Antibody replacements against N-(5'-phosphoribosyl)anthranilate isomerase

The antibody Fv covers an arginine-rich patch of helices and strand on N-(5'-phosphoribosyl)anthranilate isomerase from Rhodobacterales, whose sequence here may represent just one domain. All structures and binding effects are a prediction model's estimates, not measurements.

Target: MPLPLPAPDANLKSLPVGPFGPAPTNPGWAAALFDSRAARKGGILRRAVRDVDREIGRAAFLDEVRKRGFHCLECAGQFIIICNAGQIRIVC

Starting antibody: VH: EVKLVESGGGLVQPGGSLRLSCATSGFTSKYDYKAWVRQPPGKALEWLAFIESEFDIGTTDYSASVKGRFTISRDNSQSILYLQMNTLRAEDSATYYCARSDEEINALVYWGQGTLVTVSA VL: QVLMTQTPLSLPVSLGDQASISCRSSQSPVDSNGKIFREWYLQKPGQSPKLLIYKASNRFSGVPDRFSGSGSGTDFTLKISRVEAEDLGVYYCFQDSVDPDTFGGGTKLEIK

Predicted starting complex, target first:
């Protein structure tokens, strides 16, 4: 399966939470993600923003990342989650 | 419907090579890891190797019994998992299963029916 | 690598009995989050393994509540409160906390 690249529907998924309201938060989804084999080993995960929005919502997800002391970058409709507390340095 | 189907098993001489395939279909999740597990006739299950989801920057890992001889890999465009088995020995004779995790459970949930590998002179 | 020792190797029971299977690991499950990643699988004759318990004590979907998992440290237990004929097969414990992953040697549950 090809890696999803930035797409119009990814950008549409990032629209403000409006009359639909935020989806009920699913902190269990985030807990399961951080129980993944890669996350437990301090690895780096990539998740489509639209999948995160659907499953838990952006704001709730970022709270889950922050409370674990991890890092999250967003690029081209993808979240890059660094499951460790290492110092981040942008080199280019 | 979720399916995993192993293929590529058969009879091979010691020292030979064989490549197993695991075709997967029906999955709606893409954030799982995959593994190969074998079972010699009448014996216990033995974990062999795993490979992370294509979306996780991770590694492969191998049991000591096959490290250096077996290679797990995948073709994500065709949803196929591979096990390349080189320098085969009689003790590698087994039924080989592919298995796939569930991203909410974080354990191997989906298993194929197995493919038989027989290594004999 | 982690050695997983299951006892007993064979467990003959009558239908309706309680059954208990032990799994001891050579290393404690070390996870920085304090979580335990131990699984139990059942392999019925001629079938592929099926997940019963994950994270030591959580029943997988469709697994009857007569199955329960427990344990901490190096000692883990699977209990079946009332054995039924469909429970026959070989039970395996599994760990994926310490690389490489390992299965226990199996416990054959049989009616007698």
């Amino acid at each position: 399966m090809p890696l999803p690249l930035p797409a119009p529907d990814a950008n549409l998924k990032s629209l403000p939470v409006g009359p639909f309201g935020p989806a009920p938060t699913n902190p269990g989804w985030a807990a399961a993600l951080f129980d993944s084999r890669a996350a437990r080993k301090g690895g780096i995960l990539r998740r489509a923003v639209r999948d995160v929005d659907r499953e838990i919502g952006r704001a709730a997800f970022l709270d889950e990342v922050r409370k674990r002391g991890f890092h999250c970058l967003e690029c081209a409709g993808q979240f890059i989650i660094i499951c460790n507390a290492g110092q981040i340095r942008i080199v280019c | 419907e979720v399916k995993l189907v192993e293929s590529g098993g058969g009879l091979v001489q010691p020292g030979g090579s064989l490549r197993l395939s695991c075709a997967t279909s029906g999955f709606t999740s893409k954030y799982d890891y995959k593994a190969w597990v074998r079972q010699p006739p009448g014996k216990a299950l033995e974990w062999l190797a795993f490979i992370e989801s294509e979306f996780d920057i991770g590694t492969t890992d191998y049991s000591a019994s096959v490290k250096g001889r077996f290679t797990i890999s995948r073709d994500n465009s065709q949803s196929i998992l591979y096990l390349q088995m080189n320098t085969l020995r009689a003790e590698d004779s087994a039924t080989y299963y592919c298995a796939r995790s569930d991203e909410e459970i974080n354990a191997l949930v989906y298993w194929g029916q197995g493919t038989l590998v027989t290594v004999s002179a | 690598q982690v050695l997983m020792t299951q006892t007993p190797l064979s467990l003959p029971v009558s239908l309706g009995d309680q059954a208990s299977i032990s799994c001891r690991s050579s290393q404690s499950p070390v996870d920085s989050n304090g979580k335990i990643f131990r699984e139990w699988y059942l392999q019925k004759p001629g079938q592929s393994p099926k997940l019963l318990i994950y994270k030591a004590s959580n029943r997988f979907s469709g697994v009857p509540d007569r199955f329960s998992g427990s344990g901490s440290g190096t000692d883990f237990t699977l209990k079946i409160s009332r054995v039924e004929a469909e429970d026959l097969g070989v039970y395996y414990c599994f760990q994926d906390s310490v690389d490489p992953d390992t299965f226990g040697g199996g416990t054959k549950l049989e009616i007698k």

Antibody residues are marked HC (heavy chain) or LC (light chain) and numbered sequentially along each chain; unmarked residues are the target's. Each variant is compared with the parent sequence, the best design so far.

1. HC F55 lies against R46 and pairs with its backbone. How does HC F55G change predicted binding? Result: It leaves binding about as is, and the parent stays. Glycine keeps the backbone hydrogen bond, suggesting that the ring is dispensable.

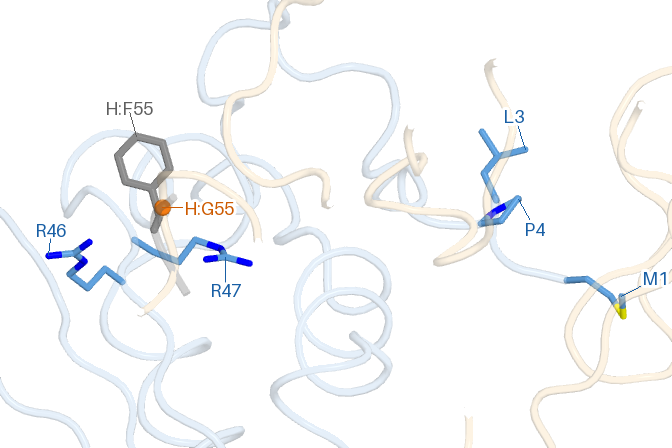
HC F55G near R46 and R47, with the old side chain gray, the new orange and target residues blue. Throughout, dashed lines are the polar contacts of just the one model drawn; only those that persist from model to model count as bonds in the text.

2. HC D56 forms a salt bridge with R47, HC I57 pairs with the I44 backbone, and LC D99 bridges R37 and K41. Do HC D56N, HC I57G and LC D99G impair predicted binding? Result: Yes, it is impaired. The antibody shifts, both glycines lose contact, and asparagine hydrogen-bonds to R47. Losing acids opposite a basic surface may explain it.

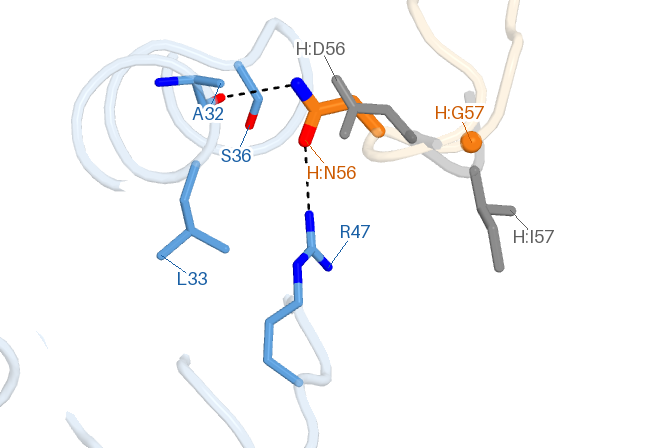
HC D56N and HC I57G near A32, S36 and R47.

3. HC Y31 hydrogen-bonds to A48 and D51, HC Y33 touches R37, and HC N106 hydrogen-bonds to the A32 backbone. Which direction does predicted affinity move with HC Y31Q, HC Y33W and HC N106G? Result: Sharply downward. Glutamine bonds to R47 instead, tryptophan meets S36 and R37, and glycine only grazes R40. The lost hydrogen bonds probably help position the antibody.

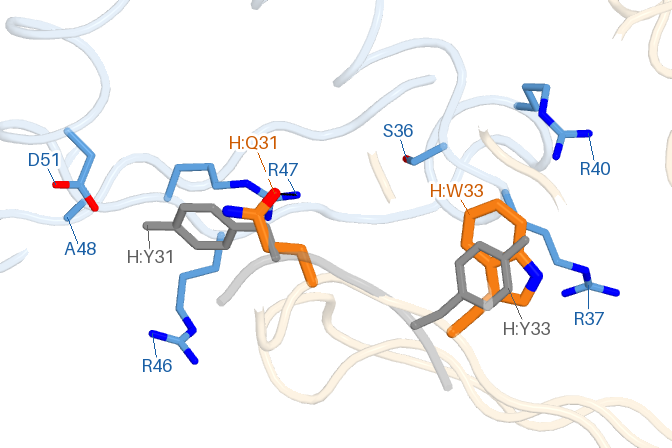
HC Y31Q and HC Y33W near R37, R47 and D51.

4. HC F55 touches R46, HC N106 meets A32 and D35, and LC D99 bridges R37 and K41. Is the variant with HC F55N, HC N106Q and LC D99G predicted to bind less or more avidly? Result: Less avidly. HC N55 keeps the R46 contacts, so the likelier costs are the vanished salt bridges and glutamine's missing hydrogen bond to A32.

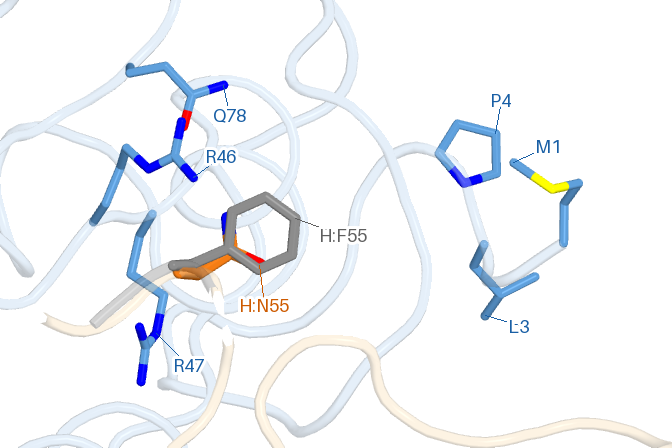
HC F55N near R46 and R47.

5. LC D31 grazes R40, LC D96 bridges R40, and LC D99 bridges R37 and K41. How do LC D31S, LC D96A and LC D99R change predicted binding? Result: They erode it severely. No reliable complex emerges, plausibly because acids are removed and a positive charge faces a positive patch.

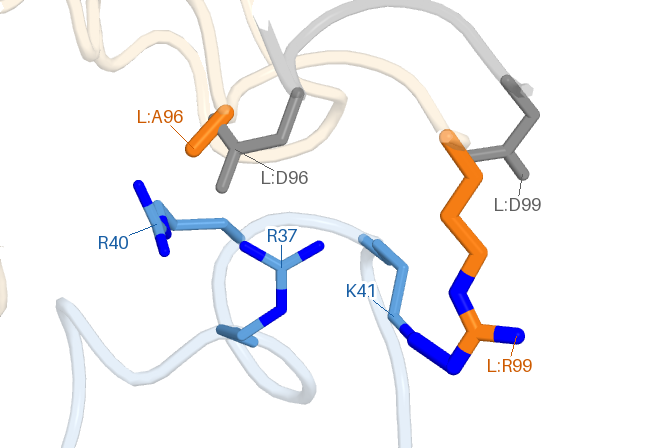
LC D96A and LC D99R near R37, R40 and K41.

6. HC Y33 rests against R37. Does HC Y33L impair predicted binding? Result: No, it improves binding, and this variant becomes the parent. Leucine still touches R37, while HC K30 loses its salt bridge to D51. A smaller hydrophobic group may fit the arginine better, though the contacts do not explain the gain.

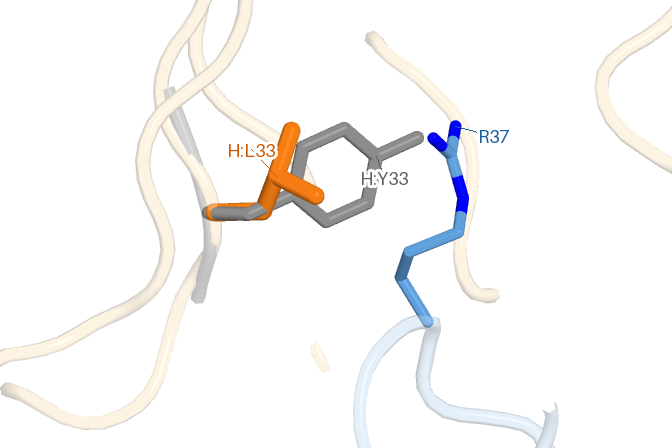
HC Y33L beside R37.

7. HC D56 bridges R47, HC N106 bonds to A32, and LC P100 makes no lasting contact. Which way does predicted affinity move with HC D56N, HC N106Q and LC P100Y? Result: Downward. The R47 salt bridge becomes a hydrogen bond, the A32 bond disappears, and the tyrosine finds no partner. New bridges from HC D61 to R37 and K41 apparently cannot compensate.

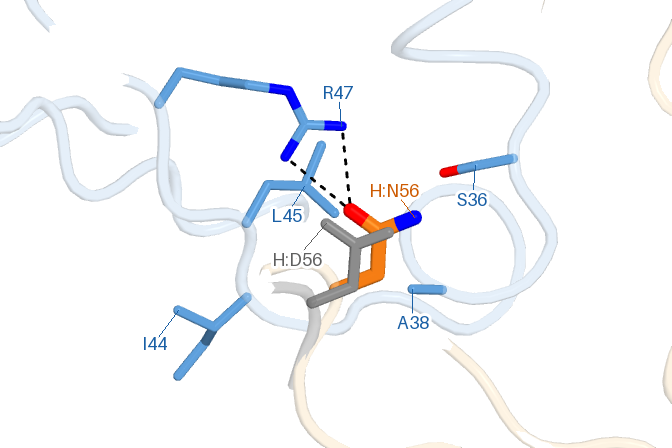
HC D56N near A38, L45 and R47.

8. HC E52 touches A38, HC F55 touches R46, and LC D101 bridges R37. Is the variant with HC E52R, HC F55L and LC D101E expected to bind less or more avidly? Result: Far less avidly. Its placement is too uncertain to read contacts from, but an arginine near R37 could be repelled.

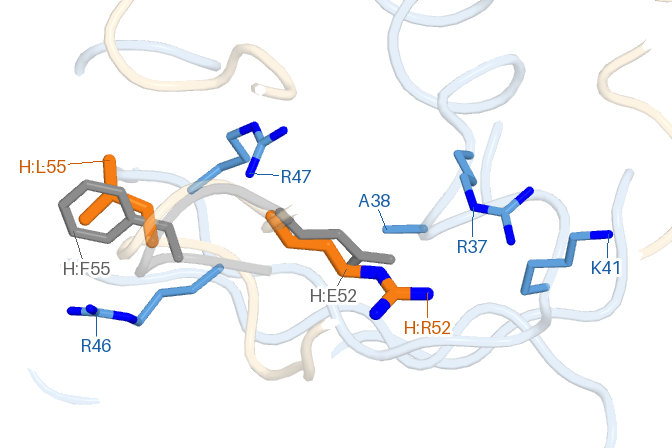
HC E52R and HC F55L near R37, A38 and R46.

9. HC F55 lies along R46, HC E104 grazes A32, and LC D99 now bridges only K41. What do HC F55G, HC E104L and LC D99G do to predicted binding? Result: They erode it. The antibody shifts and leucine reaches W29, but the K41 bridge goes. That loss is a plausible cause, since HC F55G alone was neutral earlier.

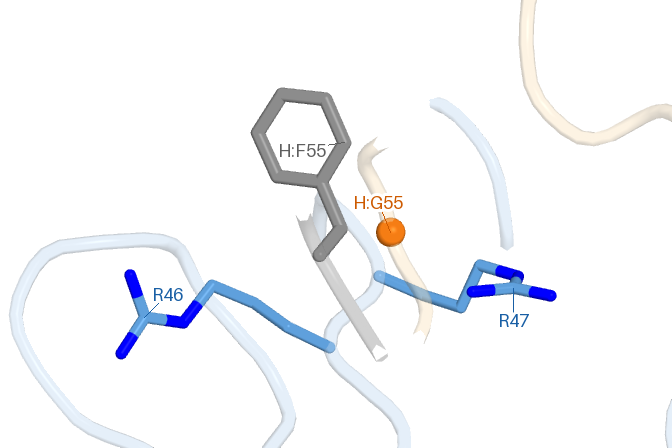
HC F55G beside R46 and R47.

10. HC I57 pairs with I44, LC F37 lies against D35 and R40, and framework residue LC Y54 has no stable contact. Do HC I57Y, LC F37D and LC Y54F impair predicted binding? Result: Yes, severely. HC Y57 touches I44 without the backbone bond, LC D37 bridges R40, and LC F54 stays uninvolved. The new charge pair may be poor compensation for lost aromatic packing and a shifted antibody.

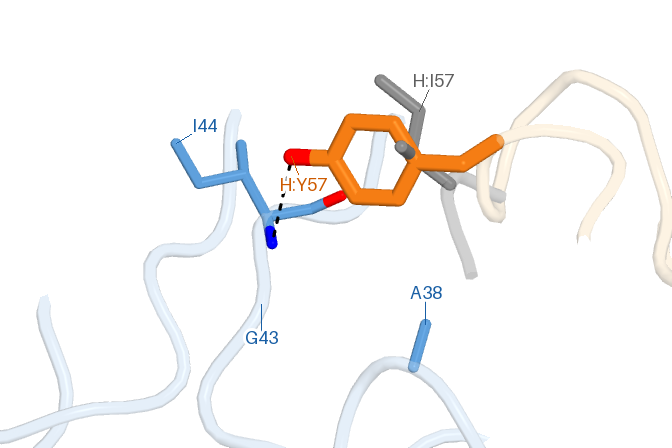
HC I57Y near A38, G43 and I44.

11. HC E52 touches A38, HC E104 grazes A32, and LC D96 now bridges R37 and R40. Where does predicted affinity move with HC E52I, HC E104Y and LC D96Y? Result: Upward, giving a new parent. HC Y104 lies against W29 and hydrogen-bonds to E55, while HC I52 brushes R37 and A38. LC Y96 keeps a backbone bond to R40 but loses the salt bridges. The W29 and E55 contacts may drive the gain, though no replacement is isolated.

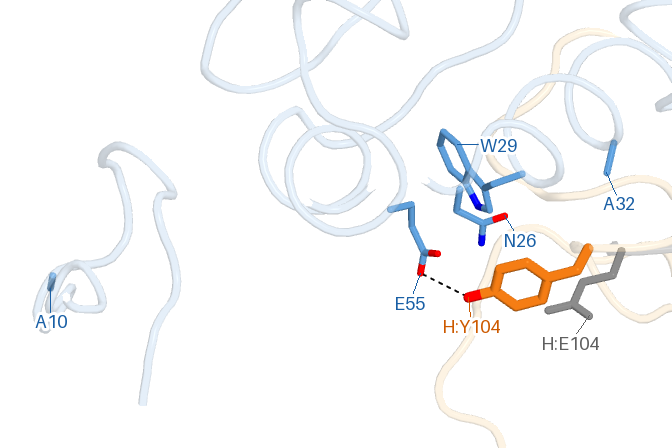
HC E104Y near W29, A32 and E55.

12. HC I57 pairs with I44, HC E103 bonds to W29 but sits near the like-charged E55, and LC Y96 touches R37 and R40. Is the variant with HC I57G, HC E103P and LC Y96D predicted to bind less or more avidly? Result: More avidly, and it becomes the parent. Aspartate restores the bridges to R37 and R40, and proline removes the acid near E55. Together these may outweigh the I44 pairing that glycine gives up.

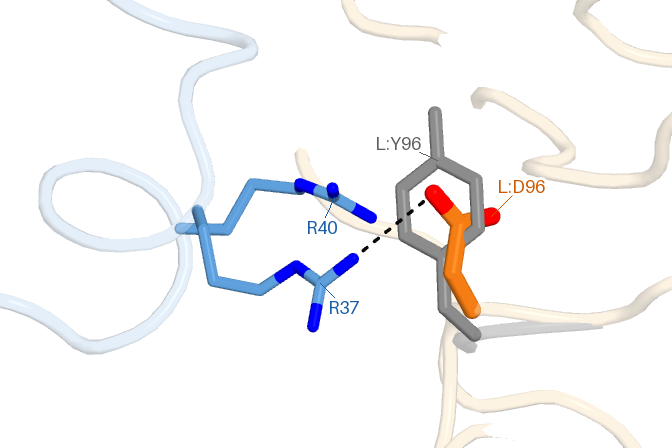
LC Y96D beside R37 and R40.

13. HC D56 touches A38 and L45 and bridges R47. How does HC D56N change predicted binding? Result: It erodes binding. Asparagine still hydrogen-bonds to R47, but the antibody shifts, breaking the bonds from HC Y31 to D51 and HC Y104 to E55. With the shape nearly unchanged, the charge appears to be what matters.

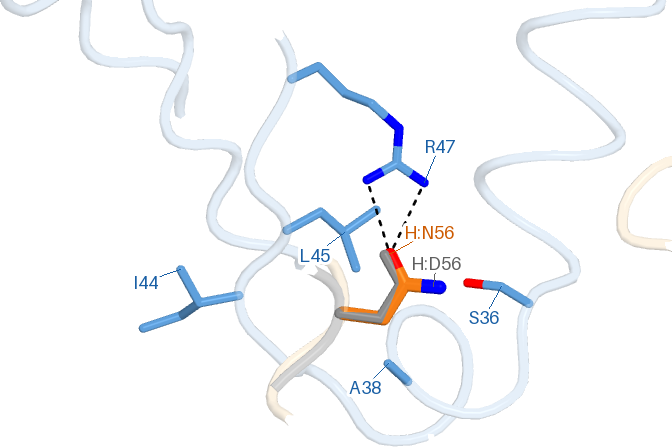
HC D56N near A38, L45 and R47.

14. HC N106 bonds to A32, LC P100 has no steady partner, and LC D101 bridges R37. Do HC N106Q, LC P100Y and LC D101A impair predicted binding? Result: Yes, greatly. Glutamine keeps the A32 bond this time, while neither LC replacement holds the target. The lost R37 bridge may contribute, although HC D61 forms another.

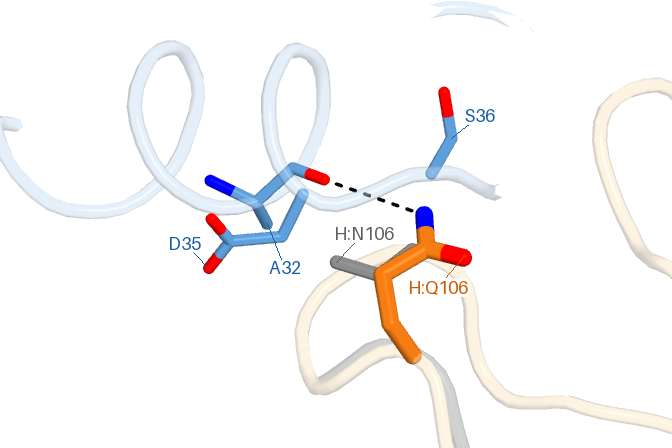
HC N106Q near A32, D35 and S36.

15. HC N106 meets A32 and D35, while LC N33 and LC P100 lack lasting contacts. Which direction does predicted affinity move with HC N106Q, LC N33Y and LC P100Y? Result: Steeply downward. LC Y33 reaches R40, K41 and G42, but hydrogen bonds to A32, D51 and E55 disappear. The added bulk may push the antibody out of position.

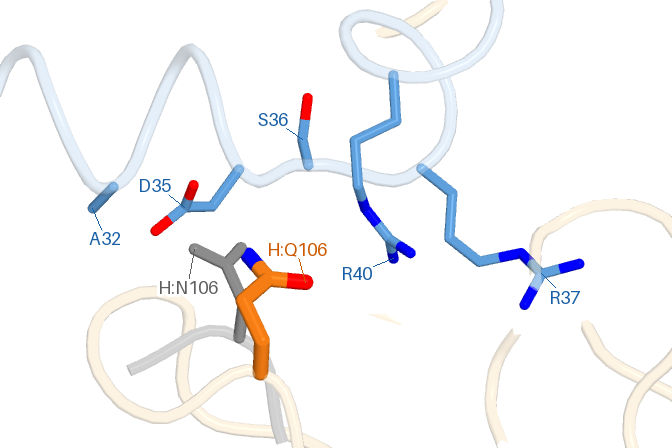
HC N106Q near A32, D35 and S36.

16. HC Y31 bonds to D51, HC F55 touches R46, and HC D56 bridges R47. Is the variant with HC Y31N, HC F55G and HC D56N expected to bind less or more avidly? Result: Less avidly. Glycine keeps the backbone pairing, but the D51 bond and R47 bridge go. HC D56N, harmful alone, could account for the decline.

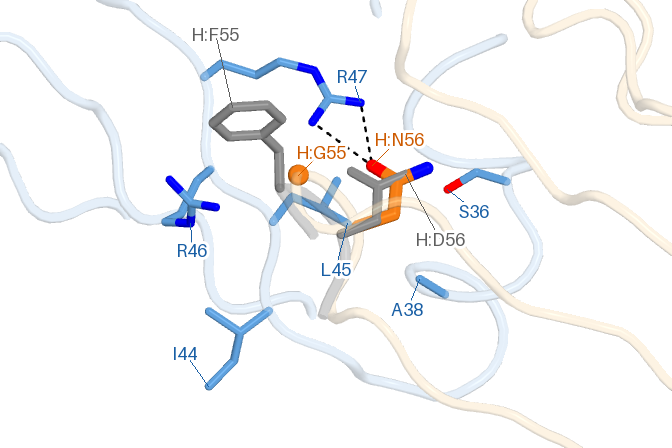
HC D56N and HC F55G near L45, R46 and R47.

Variant 12 is the best overall, predicted to bind far better than the start, with a confidently modelled interface. It carries HC Y33L, HC E52I, HC I57G, HC E103P and HC E104Y, with LC D96 restored.

Final antibody: VH: EVKLVESGGGLVQPGGSLRLSCATSGFTSKYDLKAWVRQPPGKALEWLAFIISEFDGGTTDYSASVKGRFTISRDNSQSILYLQMNTLRAEDSATYYCARSDPYINALVYWGQGTLVTVSA VL: QVLMTQTPLSLPVSLGDQASISCRSSQSPVDSNGKIFREWYLQKPGQSPKLLIYKASNRFSGVPDRFSGSGSGTDFTLKISRVEAEDLGVYYCFQDSVDPDTFGGGTKLEIK

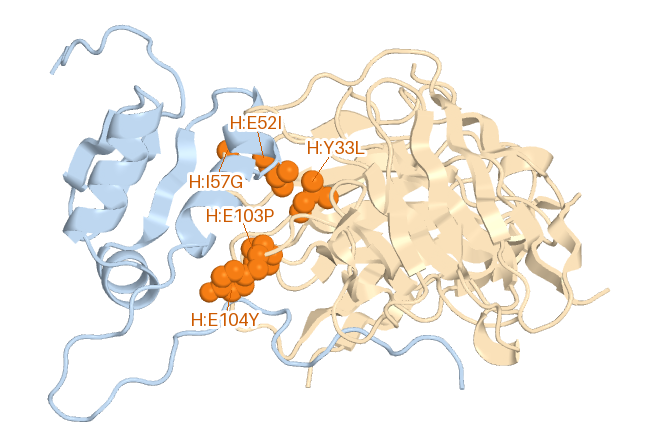
The final complex, with the target pale blue, the antibody pale orange and changed side chains as orange spheres.

The predictions favor aspartates facing this target's basic residues: HC D56 for R47, and LC D96, LC D99 and LC D101 for R37, R40 and K41. The best model surrounds R37 with hydrophobic HC L33, HC F50 and HC I52, and meets D35 with LC K35, LC K55 and LC F37. Tyrosines suit the edges, HC Y31 at R47 and D51 and HC Y104 at W29 and E55, while the short amide of HC N106 bonds to A32. HC F55 seems to matter mainly through its backbone.

The predictions disfavor neutralizing HC D56. On evidence from combined replacements only, they also disfavor removing LC D99 or LC D101, adding arginine opposite the basic patch, replacing HC Y31 or HC N106, and placing tyrosine at LC position 100.